User: What is the target, and where does the antibody sit on it?

Advisor: It is a phage protein from Burkholderiaceae, possibly just one domain. The modelled site spans short helices, neighbouring strands and loops, mixing acidic and aromatic side chains.

User: Here is the target: MSLTSLQAEHVAKVYPECRAEMTGYLKGSAQVVIYRQDECGDDVPPYAIRVEGTDFWIDCCATPEDARKRAEMLGLMVLKVQG

And the starting antibody Fv, numbered sequentially along each chain: VH: EVQLVQSGAEVKKPGASVKVSCKASGYGFILSSAYWVRQAPGQGLEWIGEIFNNLGIKNFNEKFKSRATLTVDTSTSTAYLELSSLRSEDTAVYYCARFRPRSYWGQGTLVTVSS VL: DIQMTQSPSSLSASVGDRVTITCKASQNIKTYLAWFQQKPGKAPKGLIRSASILLSGVPSRFSGSGSGTDFTLTISSLQPEDFATYYCQQAYSDEKTFGQGTKVEIK

A model of the two together, with the target as the first chain:
Amino acid sequence: MSLTSLQAEHVAKVYPECRAEMTGYLKGSAQVVIYRQDECGDDVPPYAIRVEGTDFWIDCCATPEDARKRAEMLGLMVLKVQG
Amino acid sequence: EVQLVQSGAEVKKPGASVKVSCKASGYGFILSSAYWVRQAPGQGLEWIGEIFNNLGIKNFNEKFKSRATLTVDTSTSTAYLELSSLRSEDTAVYYCARFRPRSYWGQGTLVTVSS
Amino acid sequence: DIQMTQSPSSLSASVGDRVTITCKASQNIKTYLAWFQQKPGKAPKGLIRSASILLSGVPSRFSGSGSGTDFTLTISSLQPEDFATYYCQQAYSDEKTFGQGTKVEIK
């Protein structure tokens, strides 16, 4: 399936080395988990949207509500929110 | 903290195969994808390929495509590079890497191919 | 594949000097370029992503610029710990490629 315009905009903004993997997960409407991350520094928003069963972050957001909204806008299925 | 820990140095004869492992450590971390790079003595970095295991996608430098096999065992958080039909020019340090959520690099694995 | 050509292949500079390394792509790669630092005997370390975005923990004396085919890594005031080889890498295509490297030596 082709990317939606919102998905294409997201892919265009990610780091180049992540573009192919990001495109794959968005085209596949990946299942995601939202959780409070402590893996990165203060300049990374605390709620990560992670593809279920992987180490791959779709995005990070300031609140769990923003993360759910972002995931849904990107056509992703939120399985659960942790923390 | 997540670390990528690679298998030890290998000495192989021409025509043999080598399988280099790359294990992610860290509680709760699931290694699902990996990038592979090598560096021959005194030379620059050479990209070998990448695997996005959950997606079933592998991309290769065409130079290696016929000889390289990339796999991931998510149950052990371990990625593997297997390179077959080894030649002396395959002598190099082999690195695994992962760039999300952060940039992680393995310590490197020296593979020496000599007759 | 997309060929990446770095200039110079090596250079010598004094502490405090401004150092500029260039990277030229054989075709338009937009801003899909990263810079890596590698010290002898160590794995590479990322410095810059998307041509100009400095990675967390990288000193502010490092900067990157460019888009399309011509890219520059700049070290504004060279320090002794900056002795290393620097590589650019394009990630525009599925088949990633590195430049040949630029060795920076401290006088």

How are substitutions judged?

Advisor: All structures and outcomes are computed predictions, not measurements. Each trial is compared with the parent, the best design so far.

User: The first trial changes heavy serine 32 to phenylalanine, heavy leucine 55 to phenylalanine and light serine 50 to glycine. What happens?

Advisor: The modelled interface deteriorates, and the parent stays. Heavy Leu55 in CDR-H2 rests against target Glu21, Gly24 and Tyr25, while both serines only graze the target. The variant has no reliable pose, and no single substitution can be blamed.

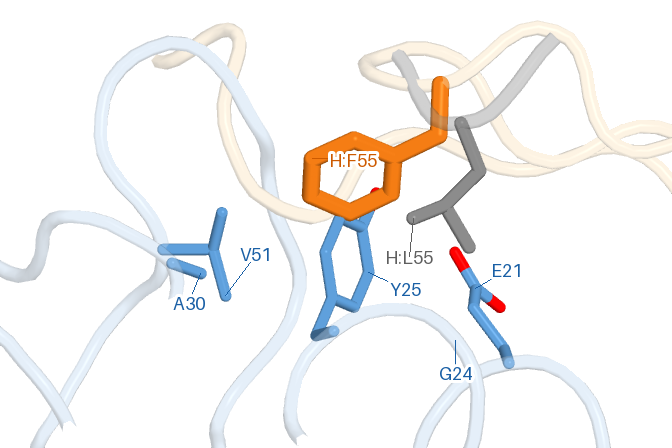
Heavy leucine 55 to phenylalanine on the parent's pose near target Glu21, Gly24 and Tyr25, with the old side chain gray, the new orange and target residues blue. The close-ups each come from a single predicted structure, whose polar contacts are dashed; the discussion ignores those that don't recur across predictions.

User: What about heavy leucine 31 to tyrosine, heavy leucine 55 to lysine and light tyrosine 32 to arginine?

Advisor: Predicted binding is essentially unchanged, so the parent stays. The pose differs, however. Heavy position 31 goes from brushing target Asp55 to meeting Val44, Pro45 and Cys60. Heavy Lys55 pairs with target Asp43, and light position 32 moves from target Arg19 to Asp38.

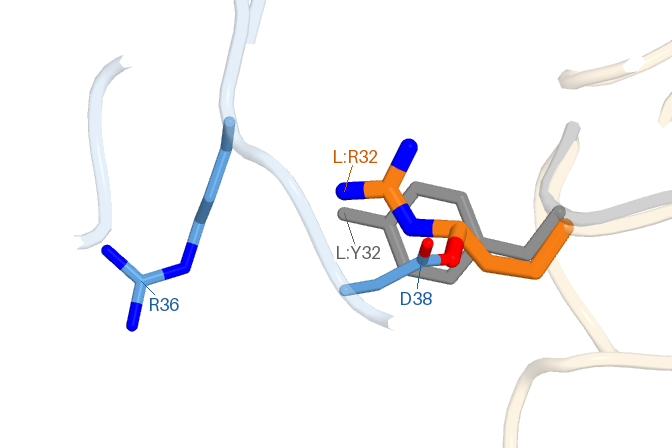
Light tyrosine 32 to arginine near target Arg36 and Asp38, with the parent laid onto the new pose.

User: And heavy serine 33 to glycine?

Advisor: Predicted affinity increases, making this the parent. The CDR-H1 serine hydrogen-bonds to target Glu21, whereas glycine makes no lasting contact. That doesn't explain the gain, though glycine may let the loop settle better.

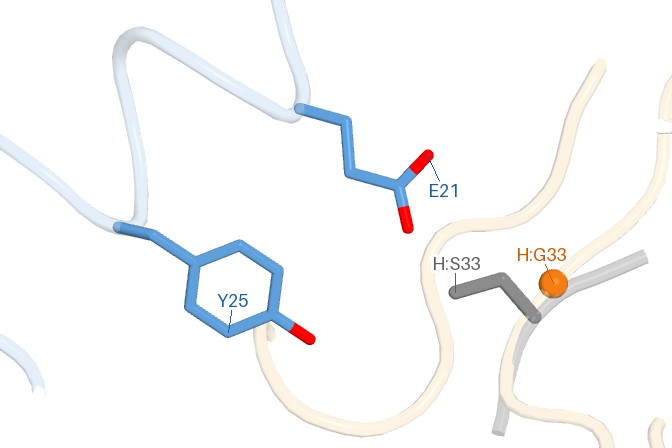
Heavy serine 33 to glycine near target Glu21 and Tyr25.

User: Next door, heavy serine 32 to asparagine?

Advisor: Predicted binding is reduced, and the substitution is dropped. Heavy Ser32 now touches target Thr54 and hydrogen-bonds to Asp55 through both backbone and side chain. Asparagine keeps the Thr54 contact but bonds to Gly53's backbone instead. Heavy Tyr35 gains packing against target Glu17, which apparently cannot make up for the Asp55 bonds.

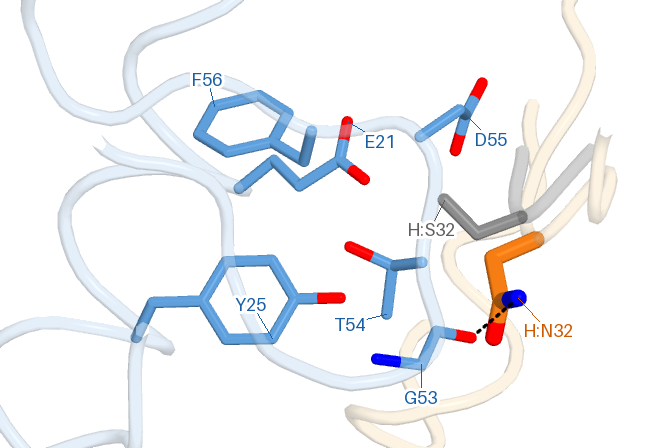
Heavy serine 32 to asparagine beside target Gly53, Thr54 and Asp55.

User: How about heavy arginine 102 to tyrosine, light tyrosine 32 to phenylalanine and light tyrosine 92 to leucine?

Advisor: The modelled interface deteriorates sharply, leaving no dependable pose. In the retained parent, heavy Arg102 touches target Cys40, light Tyr32 lies against Ala12 and Arg19, and light Tyr92's backbone bonds to Arg19. Which substitution does the damage is unclear.

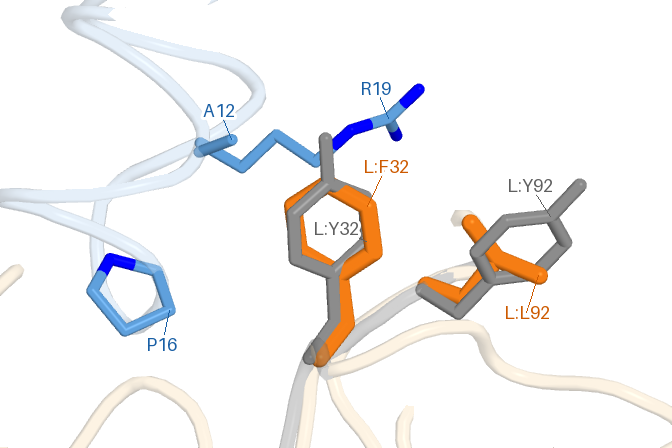
Light tyrosine 32 to phenylalanine and tyrosine 92 to leucine on the parent's pose, near target Ala12, Pro16 and Arg19.

User: Light arginine 49 to isoleucine?

Advisor: Predicted affinity decreases greatly, so arginine stays. This framework residue hydrogen-bonds to the backbone of target Lys13. Isoleucine's side chain cannot, which may be why the model no longer places the antibody with confidence.

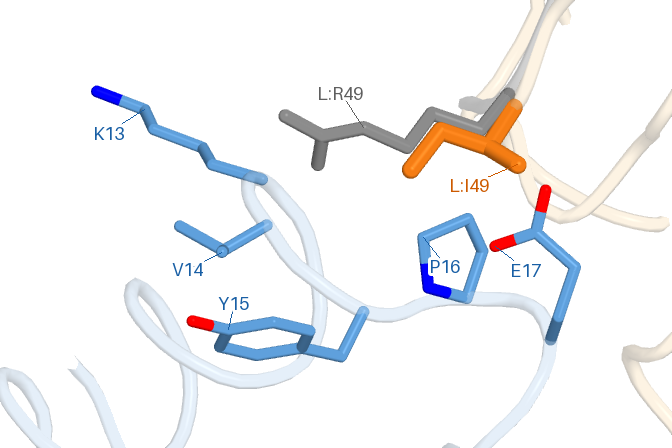
Light arginine 49 to isoleucine on the parent's pose, near target Lys13 and Tyr15.

User: What follows from heavy serine 32 to threonine, heavy serine 103 to arginine and light serine 50 to leucine?

Advisor: The modelled interface improves, and all three carry forward. Heavy Thr32 keeps serine's hydroxyl and its contacts with target Thr54 and Asp55. Heavy position 103, previously without a steady partner, forms a salt bridge with target Glu17. Light Leu50 in CDR-L2 packs against target Lys13 and Pro16, which serine only skims. Heavy Phe52 loses target Ala20. Charge pairing and nonpolar packing could both contribute, but this trial cannot separate them.

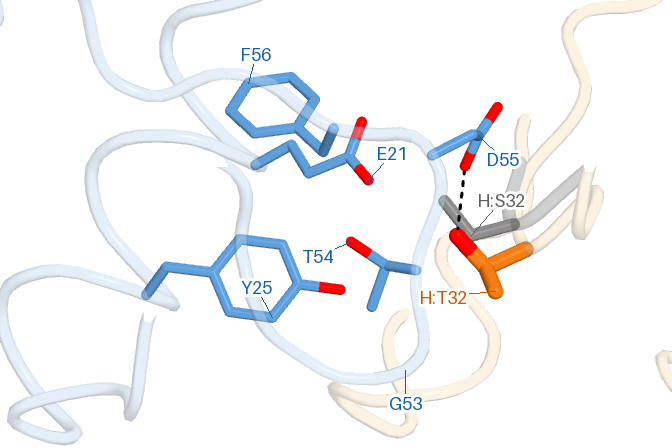
Heavy serine 32 to threonine beside target Thr54 and Asp55.

User: And heavy leucine 55 to lysine, alone?

Advisor: Predicted binding is much reduced, and leucine stays. No convincing pose remains. Leucine probably suits the flat patch at target Gly24 and Tyr25 better than a charged group does, despite nearby Glu21. Lysine is tolerated in the second trial, but with other substitutions and another pose.

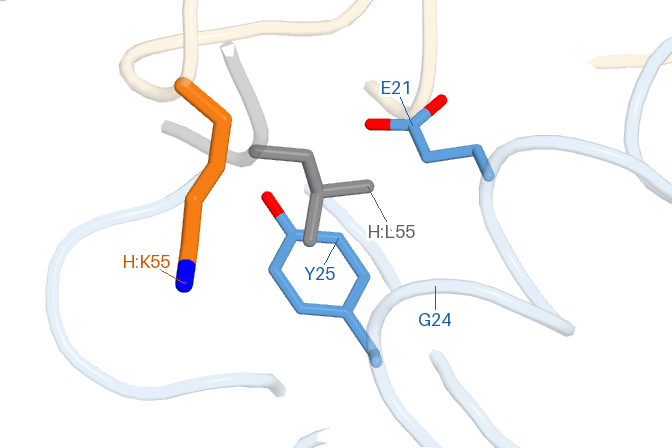
Heavy leucine 55 to lysine on the parent's pose, near target Glu21, Gly24 and Tyr25.

User: Heavy proline 101 to valine?

Advisor: Predicted binding is improved, giving a new parent. In CDR-H3, proline sits against target Tyr15 and Trp57. Valine keeps Trp57, adds Val44 and makes a backbone hydrogen bond to Tyr15, plausibly because it has the amide hydrogen that proline lacks. Elsewhere, heavy Val2 reaches target Glu39 and heavy Tyr27 bonds to target Asp55, while heavy Arg100 leaves target Phe56.

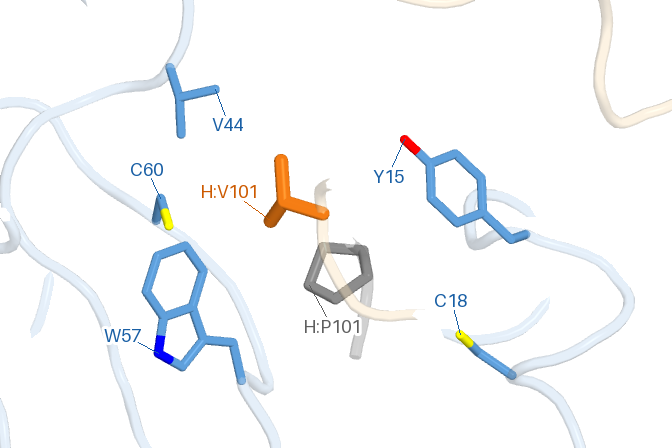
Heavy proline 101 to valine among target Tyr15, Val44 and Trp57.

User: What if light leucine 50 goes back to serine?

Advisor: Predicted affinity decreases steeply, so leucine is kept. The pose becomes uncertain, probably because serine is too small to cover target Lys13 and Pro16. Earlier parents manage with serine, so the dependence may be specific to this background.

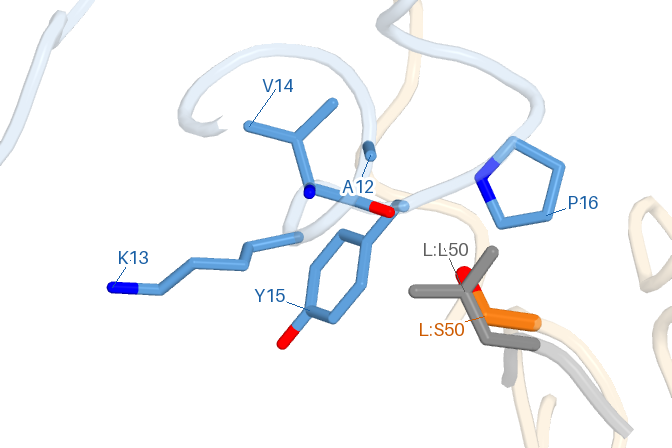
Light leucine 50 to serine on the parent's pose, near target Lys13 and Pro16.

User: Heavy arginine 100 to glycine, light leucine 50 to serine and light leucine 55 to glutamate?

Advisor: The modelled interface deteriorates badly, with no trustworthy pose, and the parent stands. Heavy Arg100 pairs with target Glu39, bonds to Asp55's backbone and lies against Trp57, while light Leu55 touches target Tyr15. Light Ser50 is already costly alone, so the other two cannot be judged.

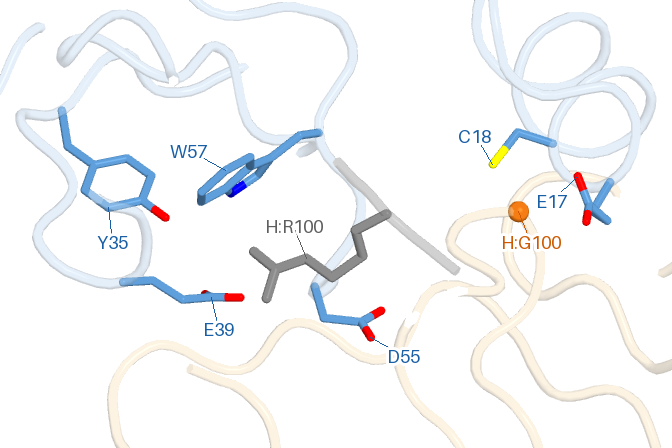
Heavy arginine 100 to glycine on the parent's pose, near target Glu39, Asp55 and Trp57.

User: Heavy phenylalanine 99 to tyrosine?

Advisor: Predicted binding is greatly reduced, so phenylalanine remains. Its CDR-H3 ring presses against target Glu17, and with tyrosine no clear pose emerges. The added hydroxyl may lack room or a bonding partner.

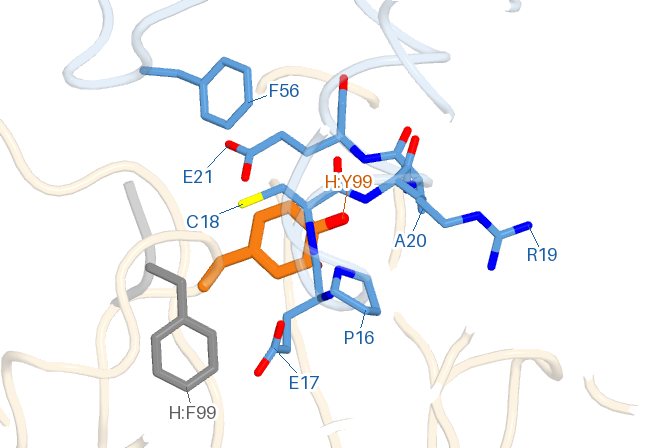
Heavy phenylalanine 99 to tyrosine on the parent's pose, near target Glu17.

User: Heavy arginine 100 to lysine?

Advisor: There is a large decrease in predicted affinity, and arginine is retained. Lysine preserves the charge but yields no firm pose. Arginine's flat guanidinium, with several hydrogen-bond donors, likely helps it engage target Glu39, Asp55 and Trp57 together.

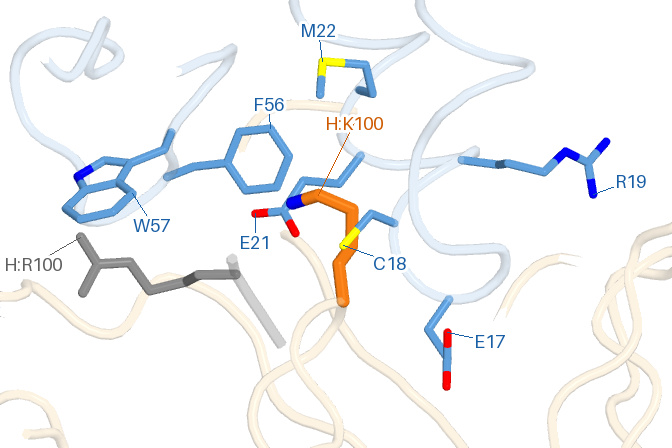
Heavy arginine 100 to lysine on the parent's pose, near target Phe56 and Trp57.

User: Heavy phenylalanine 52 to tyrosine, heavy phenylalanine 99 to leucine and light arginine 49 to phenylalanine?

Advisor: The modelled interface deteriorates severely, so none is kept. In the parent, the heavy rings meet target Glu21 and Glu17 respectively, and light Arg49 engages target Lys13 and Tyr15. The variant's placement is unreliable. Losing arginine echoes the isoleucine trial, but any of the three could be responsible.

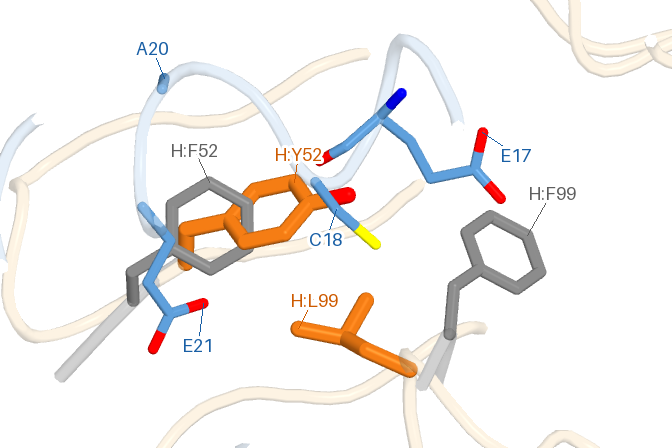
Heavy phenylalanine 52 to tyrosine and phenylalanine 99 to leucine near target Glu17 and Glu21.

User: Heavy leucine 31 to phenylalanine, light alanine 34 to lysine and light leucine 50 to tyrosine?

Advisor: Predicted binding is strongly reduced, and the parent holds. Heavy Leu31 hardly reaches target Asp55, light Ala34 grazes target Glu17, and light Leu50 covers target Lys13 and Pro16. All three replacements are larger, so crowding might explain the lack of a settled pose.

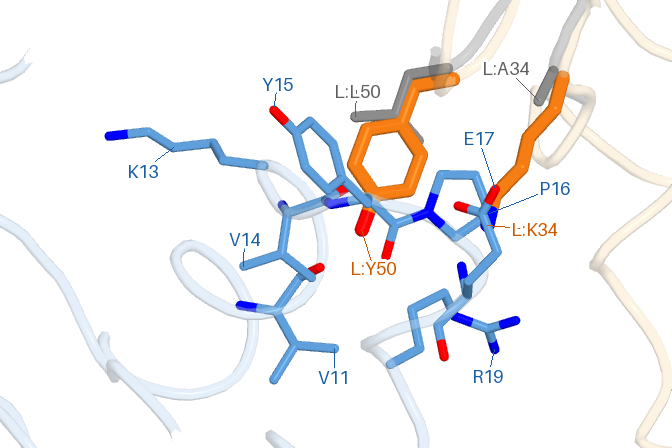
Light leucine 50 to tyrosine and alanine 34 to lysine on the parent's pose, near target Lys13, Pro16 and Glu17.

User: Heavy valine 101 to alanine?

Advisor: Predicted affinity decreases markedly, so valine stays. No credible pose is found, although alanine could still offer the backbone bond to target Tyr15. Nonpolar bulk against target Val44 and Trp57 therefore seems important, and proline also supplies some.

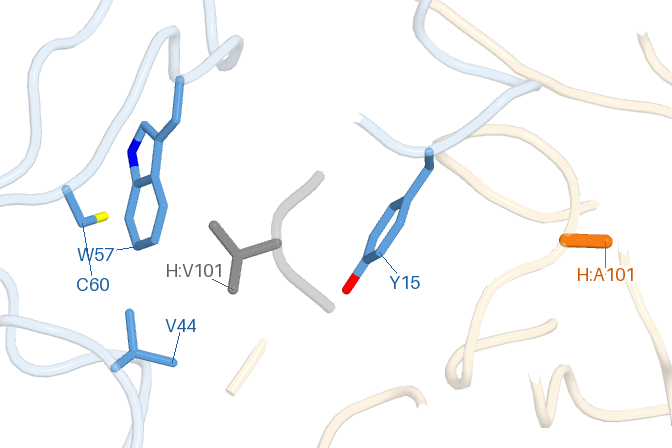
Heavy valine 101 to alanine on the parent's pose, near target Tyr15, Val44 and Trp57.

User: Heavy leucine 31 to tryptophan, heavy asparagine 54 to isoleucine and light alanine 91 to glycine?

Advisor: The modelled interface deteriorates greatly, and the parent is unchanged. Heavy Leu31 skims target Asp55, heavy Asn54 touches target Thr54, and light Ala91 meets target Pro16 and bonds through its backbone to Arg19. With three changes and no assured pose, the cause is unresolved.

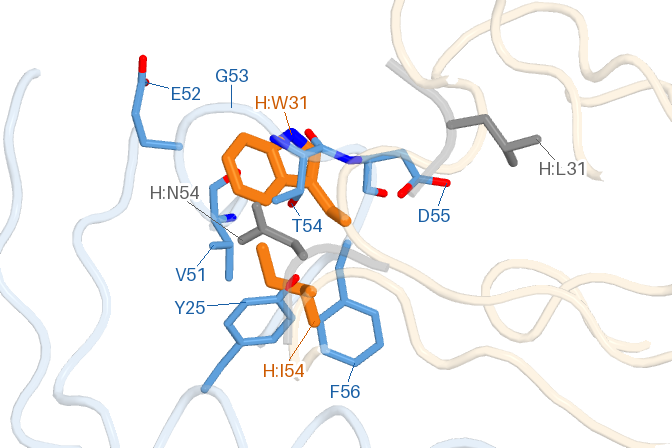
Heavy asparagine 54 to isoleucine and leucine 31 to tryptophan on the parent's pose, near target Thr54 and Asp55.

User: Which design is best overall?

Advisor: The one carrying heavy Thr32, Gly33, Val101 and Arg103 with light Leu50. Its predicted binding is greatly improved over the start, though confidence in the interface is moderate.

Its sequence is: VH: EVQLVQSGAEVKKPGASVKVSCKASGYGFILTGAYWVRQAPGQGLEWIGEIFNNLGIKNFNEKFKSRATLTVDTSTSTAYLELSSLRSEDTAVYYCARFRVRRYWGQGTLVTVSS VL: DIQMTQSPSSLSASVGDRVTITCKASQNIKTYLAWFQQKPGKAPKGLIRLASILLSGVPSRFSGSGSGTDFTLTISSLQPEDFATYYCQQAYSDEKTFGQGTKVEIK

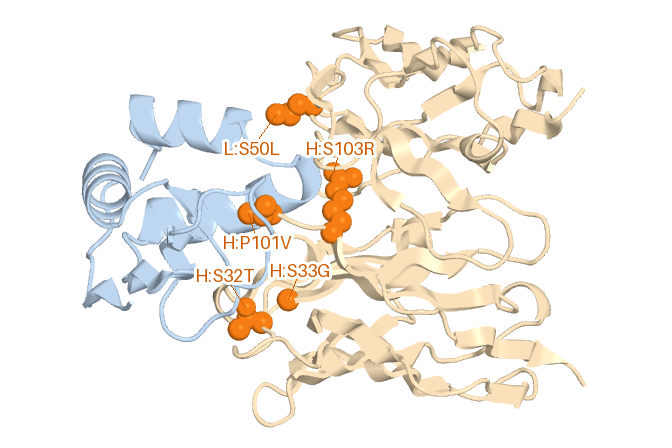
The final complex, target pale blue and binder pale orange, with side chains that differ from the start as orange spheres.

User: What does this target want from a binder?

Advisor: The predictions favor arginines facing its acidic residues: heavy Arg98 at target Glu21 and Asp55, heavy Arg100 at Glu39, and heavy Arg103 at Glu17. Light Arg49 anchors the backbone of target Lys13. Only positions 100 and 49 are tested singly.

They also favor snug nonpolar side chains: heavy Val101 against target Val44 and Trp57, heavy Phe99 against Glu17, heavy Leu55 over Gly24 and Tyr25, and light Leu50 on Lys13 and Pro16. CDR-H1 does best with a small hydroxyl side chain at heavy 32, bonding to target Asp55, and glycine at heavy 33.

In this pose, the predictions argue against shrinking heavy 101 or light 50, replacing light Arg49 with a nonpolar residue, and placing asparagine at heavy 32 or lysine at heavy 55. Even close substitutes, tyrosine at heavy 99 and lysine at heavy 100, sharply reduce predicted binding.